# A minibinder on the strands and loops of a DUF3558 protein

Target, the DUF3558 domain-containing protein of Antrihabitans stalactiti: MRSGGLVRILRVAFPRSRRASLLLLAIGIAGCGGNGDSSVAVSAAPAAATHLTLGPCNSAADSEVVTATGVSTLTRVVTSPIGCQWEAGPASNLTVVRTWWYRGTSIEVERSHDLAARQQVADVKVGSLNGFSARVGADRCEVYLADVPDVVSWSVEFAGPPHADACDAATGLAQLSVDRGAQ

Starting binder, 65 residues: MKDEKLKEISKEFRVVDVVRHYTKNGEAKLFLKLSKDNEVFYFDLSTGKLYTSEEFEKFLEETSE

The two are predicted to dock like this:
């Protein structure tokens, strides 16, 4: 441990890879939703995803965070109505697990932030919710889910060689949130 | 009040990180590091005060050893 009175500080490991390929987003005819083509019998407004009802820490217990990551020394250091953070290890080299609940934003906004800064963004689906993951190797992953009109995130960053894949851990925690919030 | 302010913050800001600062008395204060429009802010989790980057640097200088 260190002496009191010392500041420190974080660093978020921003992947230095660059060259997020922003150009492809504009080409996608993804919004090719022919709205109004309801030959399938129904107006095609995308069904508003059922808004999750989430409890503290987006409905994950401390023990479940430990189980998902395999890091038994994780302790919760932030508890708030918008999310929680757990940490393990010395302040200079922390394993960190985070969950946040962003109100009134969209998955497209969150994706654009990560595409500008991250190298490995992939679509995911957890339960009925669509979203994306942003990965750095096996040791860091963020998962963002569209809980319209909100976004729920889980992220895992291991301090050293991970015992498990970070995206598997983050997705597993997101699954807990979805399973419990859908009730 | 702090909780409601955090809910409003969740509408406009991204949480980038959690920052620790140890004061002269050895107390650990926690802040959310926030981003909005490429600007950085810090939210004191104990008091609910939102700092600009410049205010935060001054706070660190005044409360550090």
């Amino acid at each position: 441990m260190r002496s009191g009175g010392l500041v420190r500080i974080l660093r978020v490991a921003f992947p230095r890879s660059r060259r997020a390929s922003l150009l492809l987003l504009a080409i996608g005819i993804a919004g090719c939703g022919g709205n109004g083509d309801s030959s399938v019998a129904v107006s095609a407004a995308p069904a508003a995803a059922t808004h999750l009802t989430l409890g503290p820490c987006n409905s994950a217990a401390d023990s479940e965070v430990v189980t998902a990551t395999g890091v038994s020394t994780l302790t919760r250091v932030v508890t708030s109505p918008i999310g929680c953070q757990w940490e393990a290890g010395p302040a200079s080299n922390l394993t960190v697990v985070r969950t946040w609940w962003y109100r009134g934003t969209s998955i497209e906004v969150e994706r654009s932030h990560d595409l500008a800064a991250r190298q490995q963004v992939a679509d995911v689906k957890v339960g009925s919710l669509n979203g994306f993951s942003a990965r750095v190797g096996a040791d860091r992953c963020e998962v963002y889910l569209a809980d319209v009109p909100d976004v729920v995130s889980w992220s895992v960053e291991f301090a050293g060689p991970p015992h498990a894949d970070a995206c598997d851990a983050a997705t597993g925690l997101a699954q807990l949130s979805v399973d419990r919030g859908a009730q | 009040m702090k909780d409601e302010k955090l809910k409003e913050i969740s509408k406009e800001f991204r949480v980038v990180d959690v920052v620790r600062h140890y004061t002269k008395n050895g107390e650990a204060k926690l802040f959310l590091k926030l981003s909005k429009d490429n600007e950085v802010f810090y939210f004191d989790l104990s008091t609910g005060k939102l700092y600009t980057s410049e205010e935060f640097e001054k706070f660190l200088e005044e409360t550090s050893e």

The site on the target centred on a nonpolar patch formed by Val77, Val78 and Trp100 in the strands and Pro81 and Ile82 in a loop. Around it lay Gln85, Glu87, Arg98, Tyr102 and Arg103, along with Glu110 and His113 of a helix. The starting binder, which served as the first lead, met this surface mainly through its first helix and first strand. Every structure and binding outcome described here was predicted by computation, and none was measured.

## The first strand and its neighbouring helix

With R14H+R20Q, the binder was predicted to rank far below the starting design. Both arginines lay in the first strand, where Arg14 had formed a salt bridge with target Glu110 and a hydrogen bond to His113, and Arg20 had paired with target Glu87. The variant could not be placed reliably on the target. Shorter, largely uncharged side chains probably could not replace those ion pairs, although the two losses were not separated.

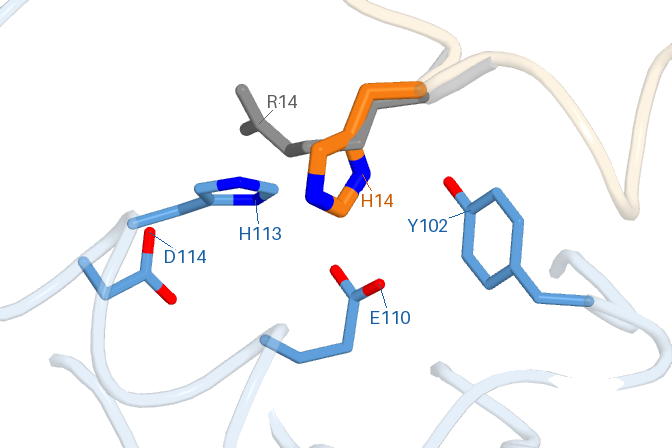
R14H laid onto the earlier pose, with the old side chain gray, the new one orange, and target Tyr102, Glu110, His113 and Asp114 blue. Here and below, any dashes link polar atoms that lie close in one sampled model; only those that persist from model to model count as bonds in the text.

In the models, D3V+V18L appeared to compromise binding severely. Binder Asp3, in the first helix, had rested on target Pro81, while Val18, in the first strand, had nestled among target Val78, Gln85 and Trp100. No dependable binding mode emerged. Leucine is longer than valine and less inclined to form strands, so it may have fitted poorly, but the helix substitution could also have been responsible.

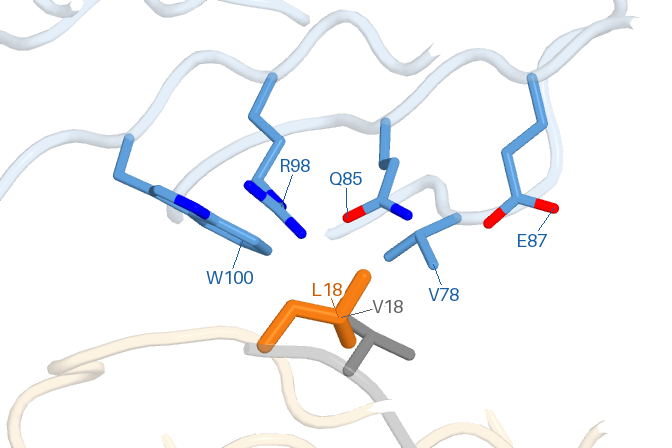
V18L among target Val78, Gln85 and Trp100.

Had the binder taken on S10D+V18N, the expected result would have been a large loss of binding. Ser10, in the binder's first helix, had touched target Ile82 and hydrogen-bonded to Arg103, including backbone to backbone. The variant's position was uncertain. Plausibly, a charge beside Ile82 or a polar amide against target Val78 and Trp100 was too costly to remove from water.

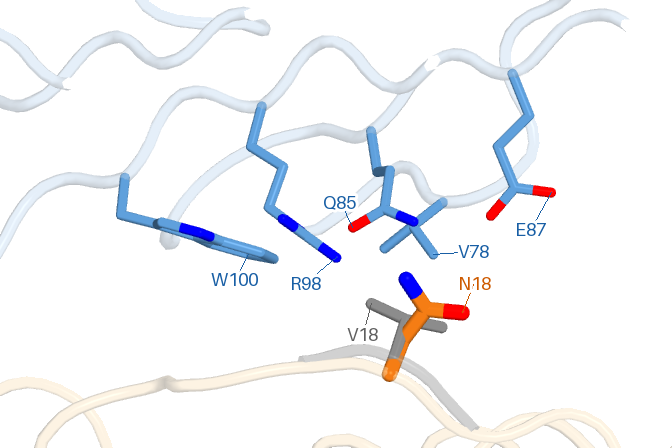
V18N laid onto the earlier pose, near target Val78, Gln85 and Trp100.

Set against the starting design, the D17N variant was predicted to bind more tightly, and it became the current lead. At this first-strand position, a salt bridge with target Arg98 gave way to a hydrogen bond, and the binder shifted. Its Lys7 gained a backbone hydrogen bond to target Arg103, and its Arg14 settled against target Tyr102. In exchange, binder Lys11 approached the like charge of Arg103, Ser10 lost its backbone pairing, and Arg14 lost its hydrogen bond to target His113. The benefit may have come from the overall reseating more than from any one bond.

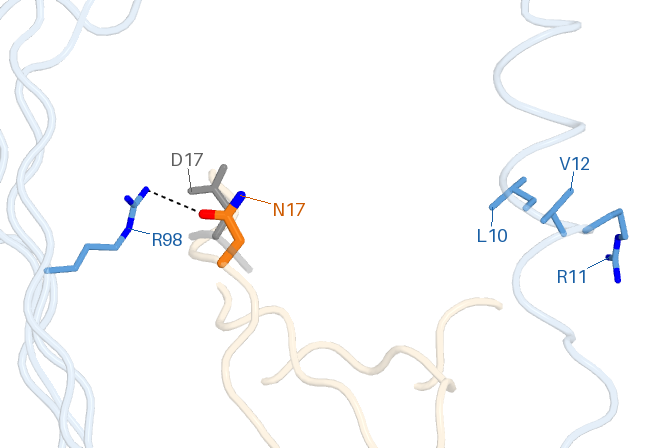
D17N beside target Arg98, with Leu10, Arg11 and Val12 also drawn.

## Around the target's Pro81 loop and Val78

The affinity of the L6Y+L30R variant was estimated to be far lower than that of the current lead. Binder Leu6, in the first helix, had lain against target Pro81 and Ile82, whereas Leu30, in the second strand, had only grazed target Val77 and Val78. No reliable complex was obtained. Tyrosine may have crowded the loop, or arginine may have brought an unsatisfied charge to the valines.

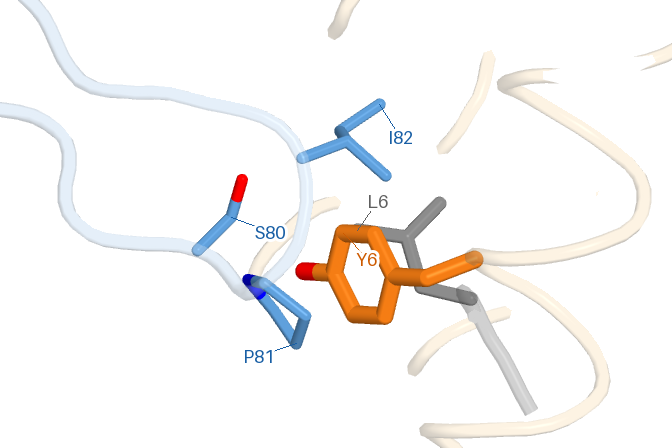
L6Y at target Ser80, Pro81 and Ile82.

The K7E+L30Y variant was expected to bind less avidly than the current lead. In the binder's first helix, Glu7 kept the contact with target Pro81 and exchanged the backbone hydrogen bond to Arg103 for a salt bridge. Binder Tyr30 covered target Val77 and Val78 and hydrogen-bonded to Glu87, while Arg14 regained its bond to target His113. These contacts looked favourable and did not explain the decline.

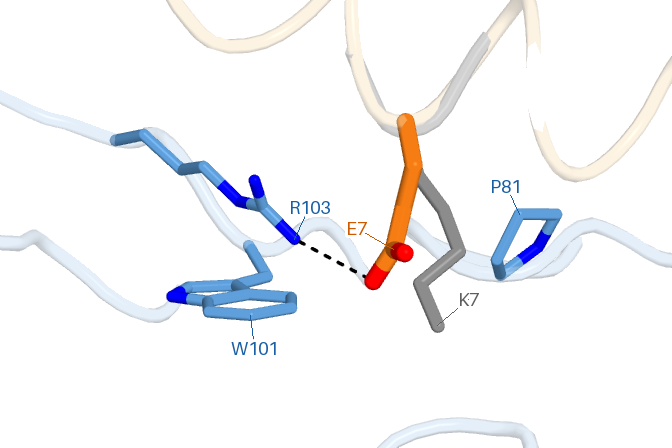
K7E near target Pro81, Trp101 and Arg103.

With L6F+L32Q, predicted binding fell far below that of the current lead. The substitutions replaced binder Leu6 at the target's loop and Leu32, which had reached from the second strand to target Trp100. The variant found no convincing pose. Polar glutamine was probably a poor partner for the indole ring. Both aromatic replacements at position 6 had also accompanied large losses, suggesting limited room, although neither was tested alone.

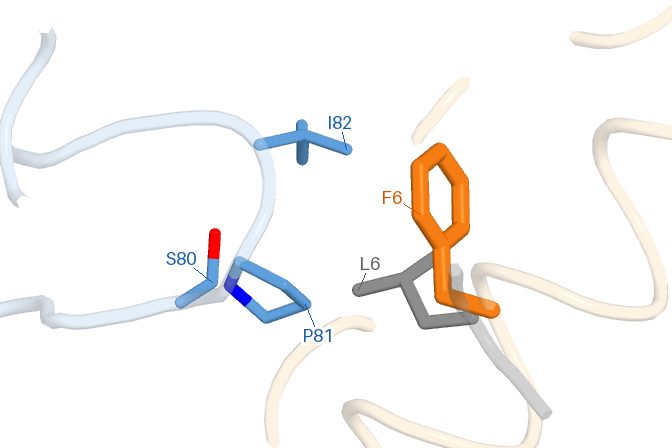
L6F at target Ser80, Pro81 and Ile82.

By computation, D3S+E57Q appeared to weaken binding greatly. The binder adopted a different pose, with Ser3 against target Val77 where Asp3 had met Pro81. Position 57, in the binder's second helix, made no lasting target contact before or after. Each substitution removed a negative charge, but the contacts did not reveal why the binder moved.

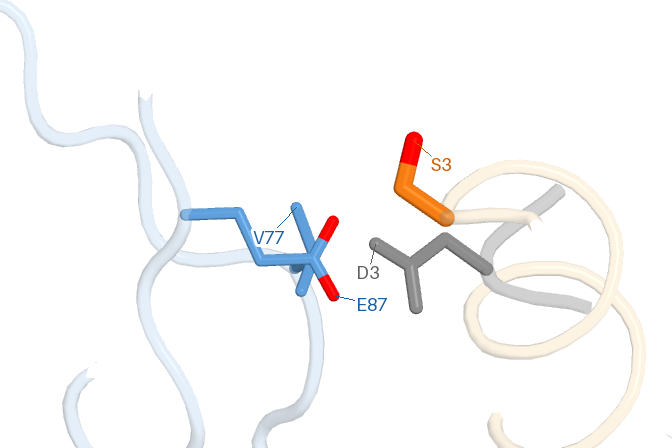
D3S near target Val77 and Glu87, with the old binder laid onto the new pose.

Adopting V18I alone would have brought a large predicted loss of binding. Binder Val18 had fitted against target Val78, Gln85 and Trp100, and with isoleucine the complex could no longer be modelled with confidence. Since both side chains are nonpolar and β-branched, this lead seemed unable to accommodate even one extra carbon there.

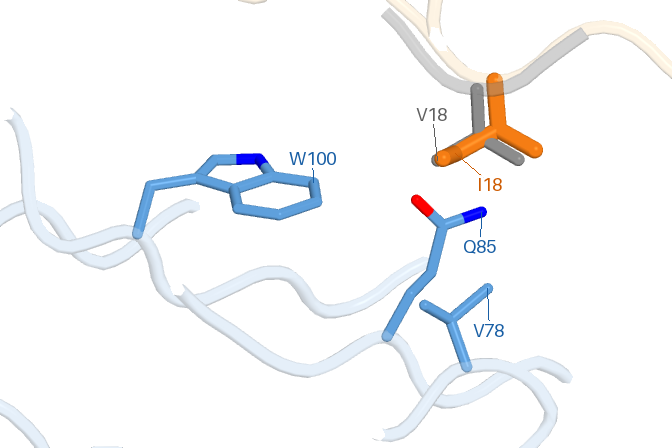
V18I among target Val78, Gln85 and Trp100.

## The binder's sheet over Val77, Val78 and Trp100

Compared with the current lead, the Y22L+L30F variant was modelled as the tighter binder, and both substitutions were carried forward. Binder Tyr22, in the first strand, had merely brushed target Ala91, and Leu22 made no persistent contact. Phe30, however, lay against target Val77 and Val78, which leucine had scarcely reached, and the pose shifted. Better coverage of the valines was the likely benefit, though it was not isolated. Tyrosine had reached them too, in a variant that fared worse, so its hydroxyl or the accompanying substitutions may have made the difference.

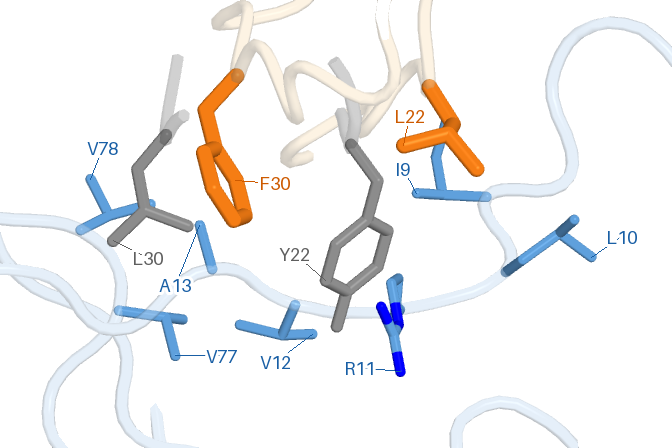
Y22L+L30F with target Val77, Val78 and the stretch from Ile9 to Ala13.

The estimated affinity of R14I+F30L was far below that of the current lead. Isoleucine could not reproduce binder Arg14's salt bridge with target Glu110, and it replaced a side chain that had also leaned on target Tyr102. Meanwhile, position 30 lost its ring. No trustworthy pose remained. Because earlier leads had tolerated Leu30, the loss of arginine was the stronger suspect.

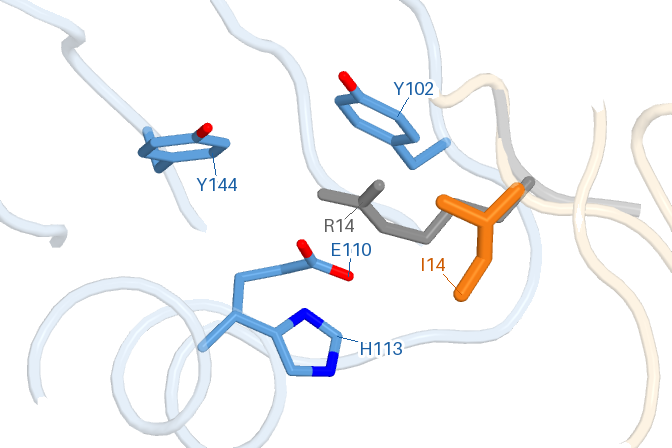
R14I laid onto the earlier pose, near target Tyr102, Glu110 and His113.

The V15P+L32I variant was predicted to bind more avidly than the current lead, and it took its place. In the binder's first strand, Pro15 retained valine's contacts with target Ile82 and Trp100 and added Tyr102. In the second, Ile32 kept leucine's contact with Trp100 and also reached Ile82 as the pose adjusted. Proline often disrupts strands, but here the pair appeared to fit the nonpolar patch more completely. Neither substitution could be credited alone.

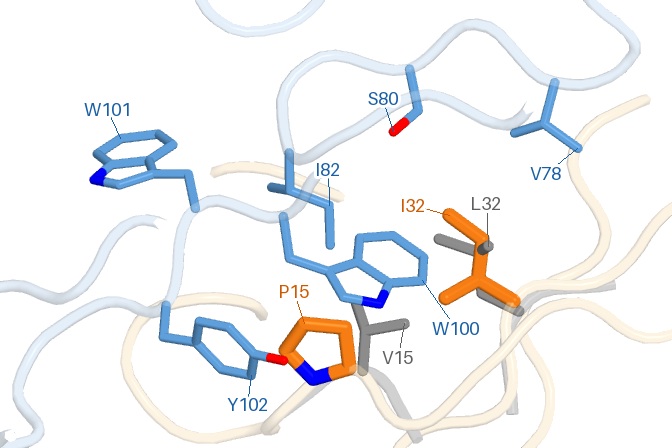
V15P+L32I against target Ile82, Trp100 and Tyr102.

## The rim and centre of the sheet interface

With K33E, the binder ranked alongside the current lead in the predictions, and the substitution was not kept. Lys33, in the binder's second strand, had no stable partner on the target, and Glu33 only skimmed target Arg16. The pose shifted and binder Asn17 recovered its hydrogen bond to target Arg98, which had lapsed in the lead, with no evident net benefit.

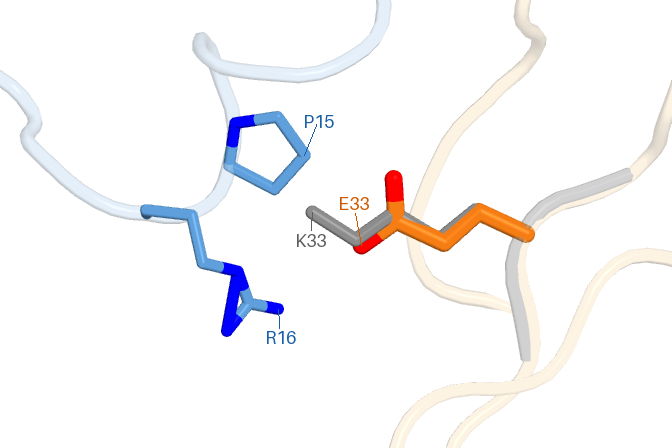
K33E near target Pro15 and Arg16, with the old binder laid onto the new pose.

Tried on this later lead, V18I appeared neutral in the models and was not retained. Binder Ile18 met target Val78, Gln85 and Trp100 just as valine had. The contrast with its earlier heavy cost suggested that the intervening substitutions had either made room for it or secured the interface enough to absorb it.

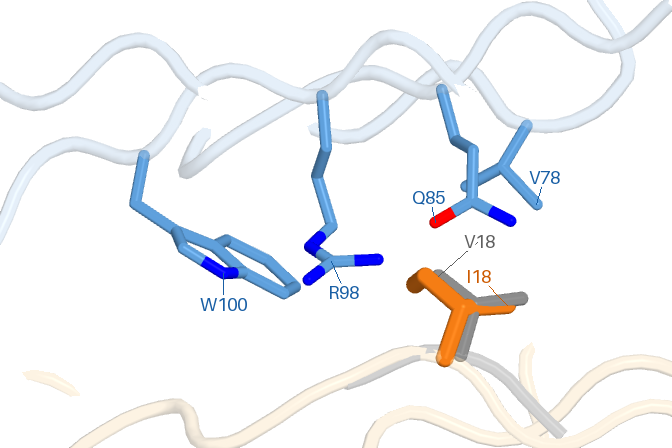
V18I with target Val78, Gln85, Arg98 and Trp100.

Had the binder acquired R14K+V16G, a large loss of binding would have been expected. Lys14 preserved the salt bridge with target Glu110 and the contact with Tyr102, but lost arginine's packing and hydrogen bond with His113. Gly16 made a backbone hydrogen bond to target Trp100, which valine had hardly touched, while binder Ser10 lost its bond to target Arg103. Either charge alone was insufficient at position 14, or glycine loosened the first strand, and both may have contributed.

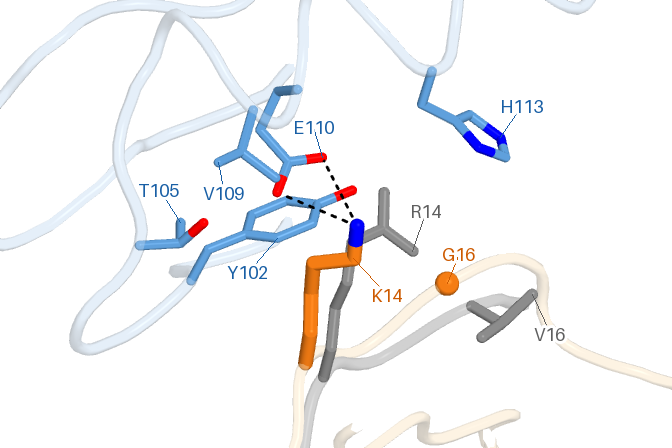
R14K+V16G near target Tyr102, Glu110 and His113.

The S35E+E39K variant and the current lead were computed to bind about equally, so the lead stood. Neither binder Ser35, in the second strand, nor Glu39, in the third, had engaged the target consistently. Despite a shift in pose, Glu35 only brushed target His113 and Lys39 remained unengaged, consistent with both lying outside the main interface.

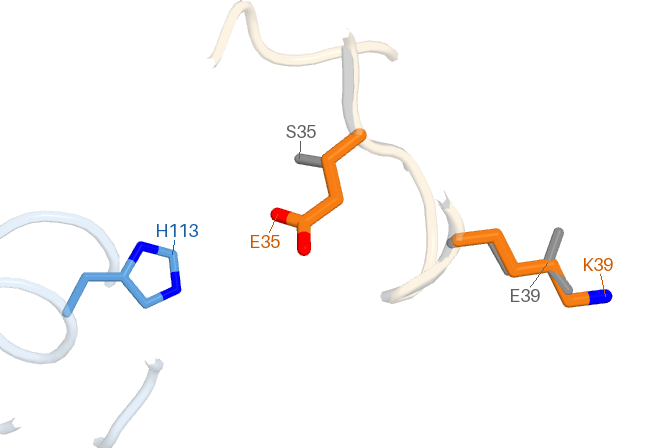
S35E+E39K and target His113, with the old binder laid onto the new pose.

The affinity of the I32M variant was estimated to be lower than that of the current lead. Binder Met32 touched the same target residues as isoleucine, Ile82 and Trp100, so no missing partner accounted for the drop. A compact, branched side chain may have filled this space better than a longer, flexible one.

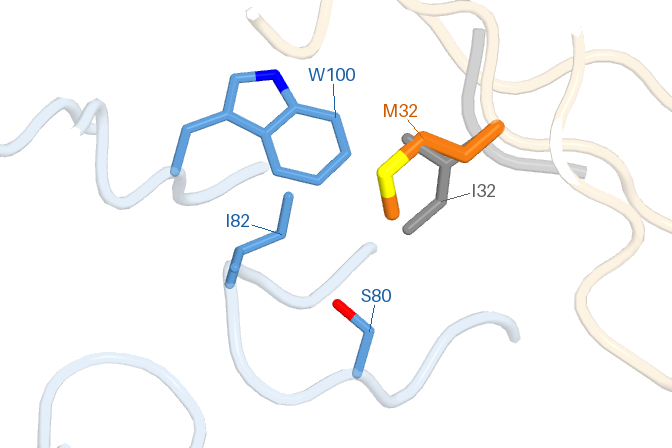
I32M beside target Ser80, Ile82 and Trp100.

## The interface as a whole

The best design carried V15P+D17N+Y22L+L30F+L32I. Its interface was modelled with confidence, and its predicted binding was far better than that of the starting design.

Its sequence: MKDEKLKEISKEFRPVNVVRHLTKNGEAKFFIKLSKDNEVFYFDLSTGKLYTSEEFEKFLEETSE

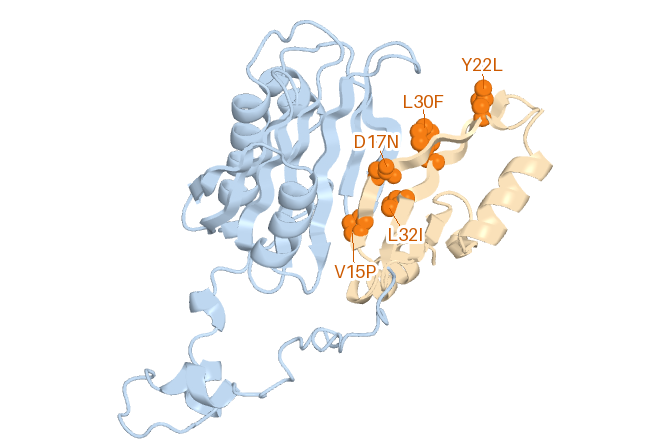
The whole final complex, with the target pale blue, the binder pale orange, and side chains that differ from the start shown as orange spheres.

The predictions favoured a binder that covered the target's nonpolar patch with closely fitting side chains. Leu6 lay on target Pro81 and Ile82, Val18 on Val78 and Trp100, and the ring of Phe30 on Val77 and Val78, while compact Pro15 and Ile32 shared Ile82 and Trp100. At the polar border, the favoured design kept Arg14 for target Glu110 and His113, Arg20 for Glu87, and small, hydrogen-bonding Ser10 for Arg103. Neutral asparagine was preferred to aspartate at binder position 17, even though its bond to target Arg98 did not persist.

The predictions disfavoured variants that replaced the interface arginines, put an aromatic ring at position 6, or brought polar side chains to positions 18, 30 or 32, although these lessons came from paired substitutions. Single substitutions argued against methionine at position 32 and showed that extra bulk at position 18 was at best tolerated, depending on the rest of the binder. Charge changes at peripheral positions 33, 35 and 39 offered no predicted gain.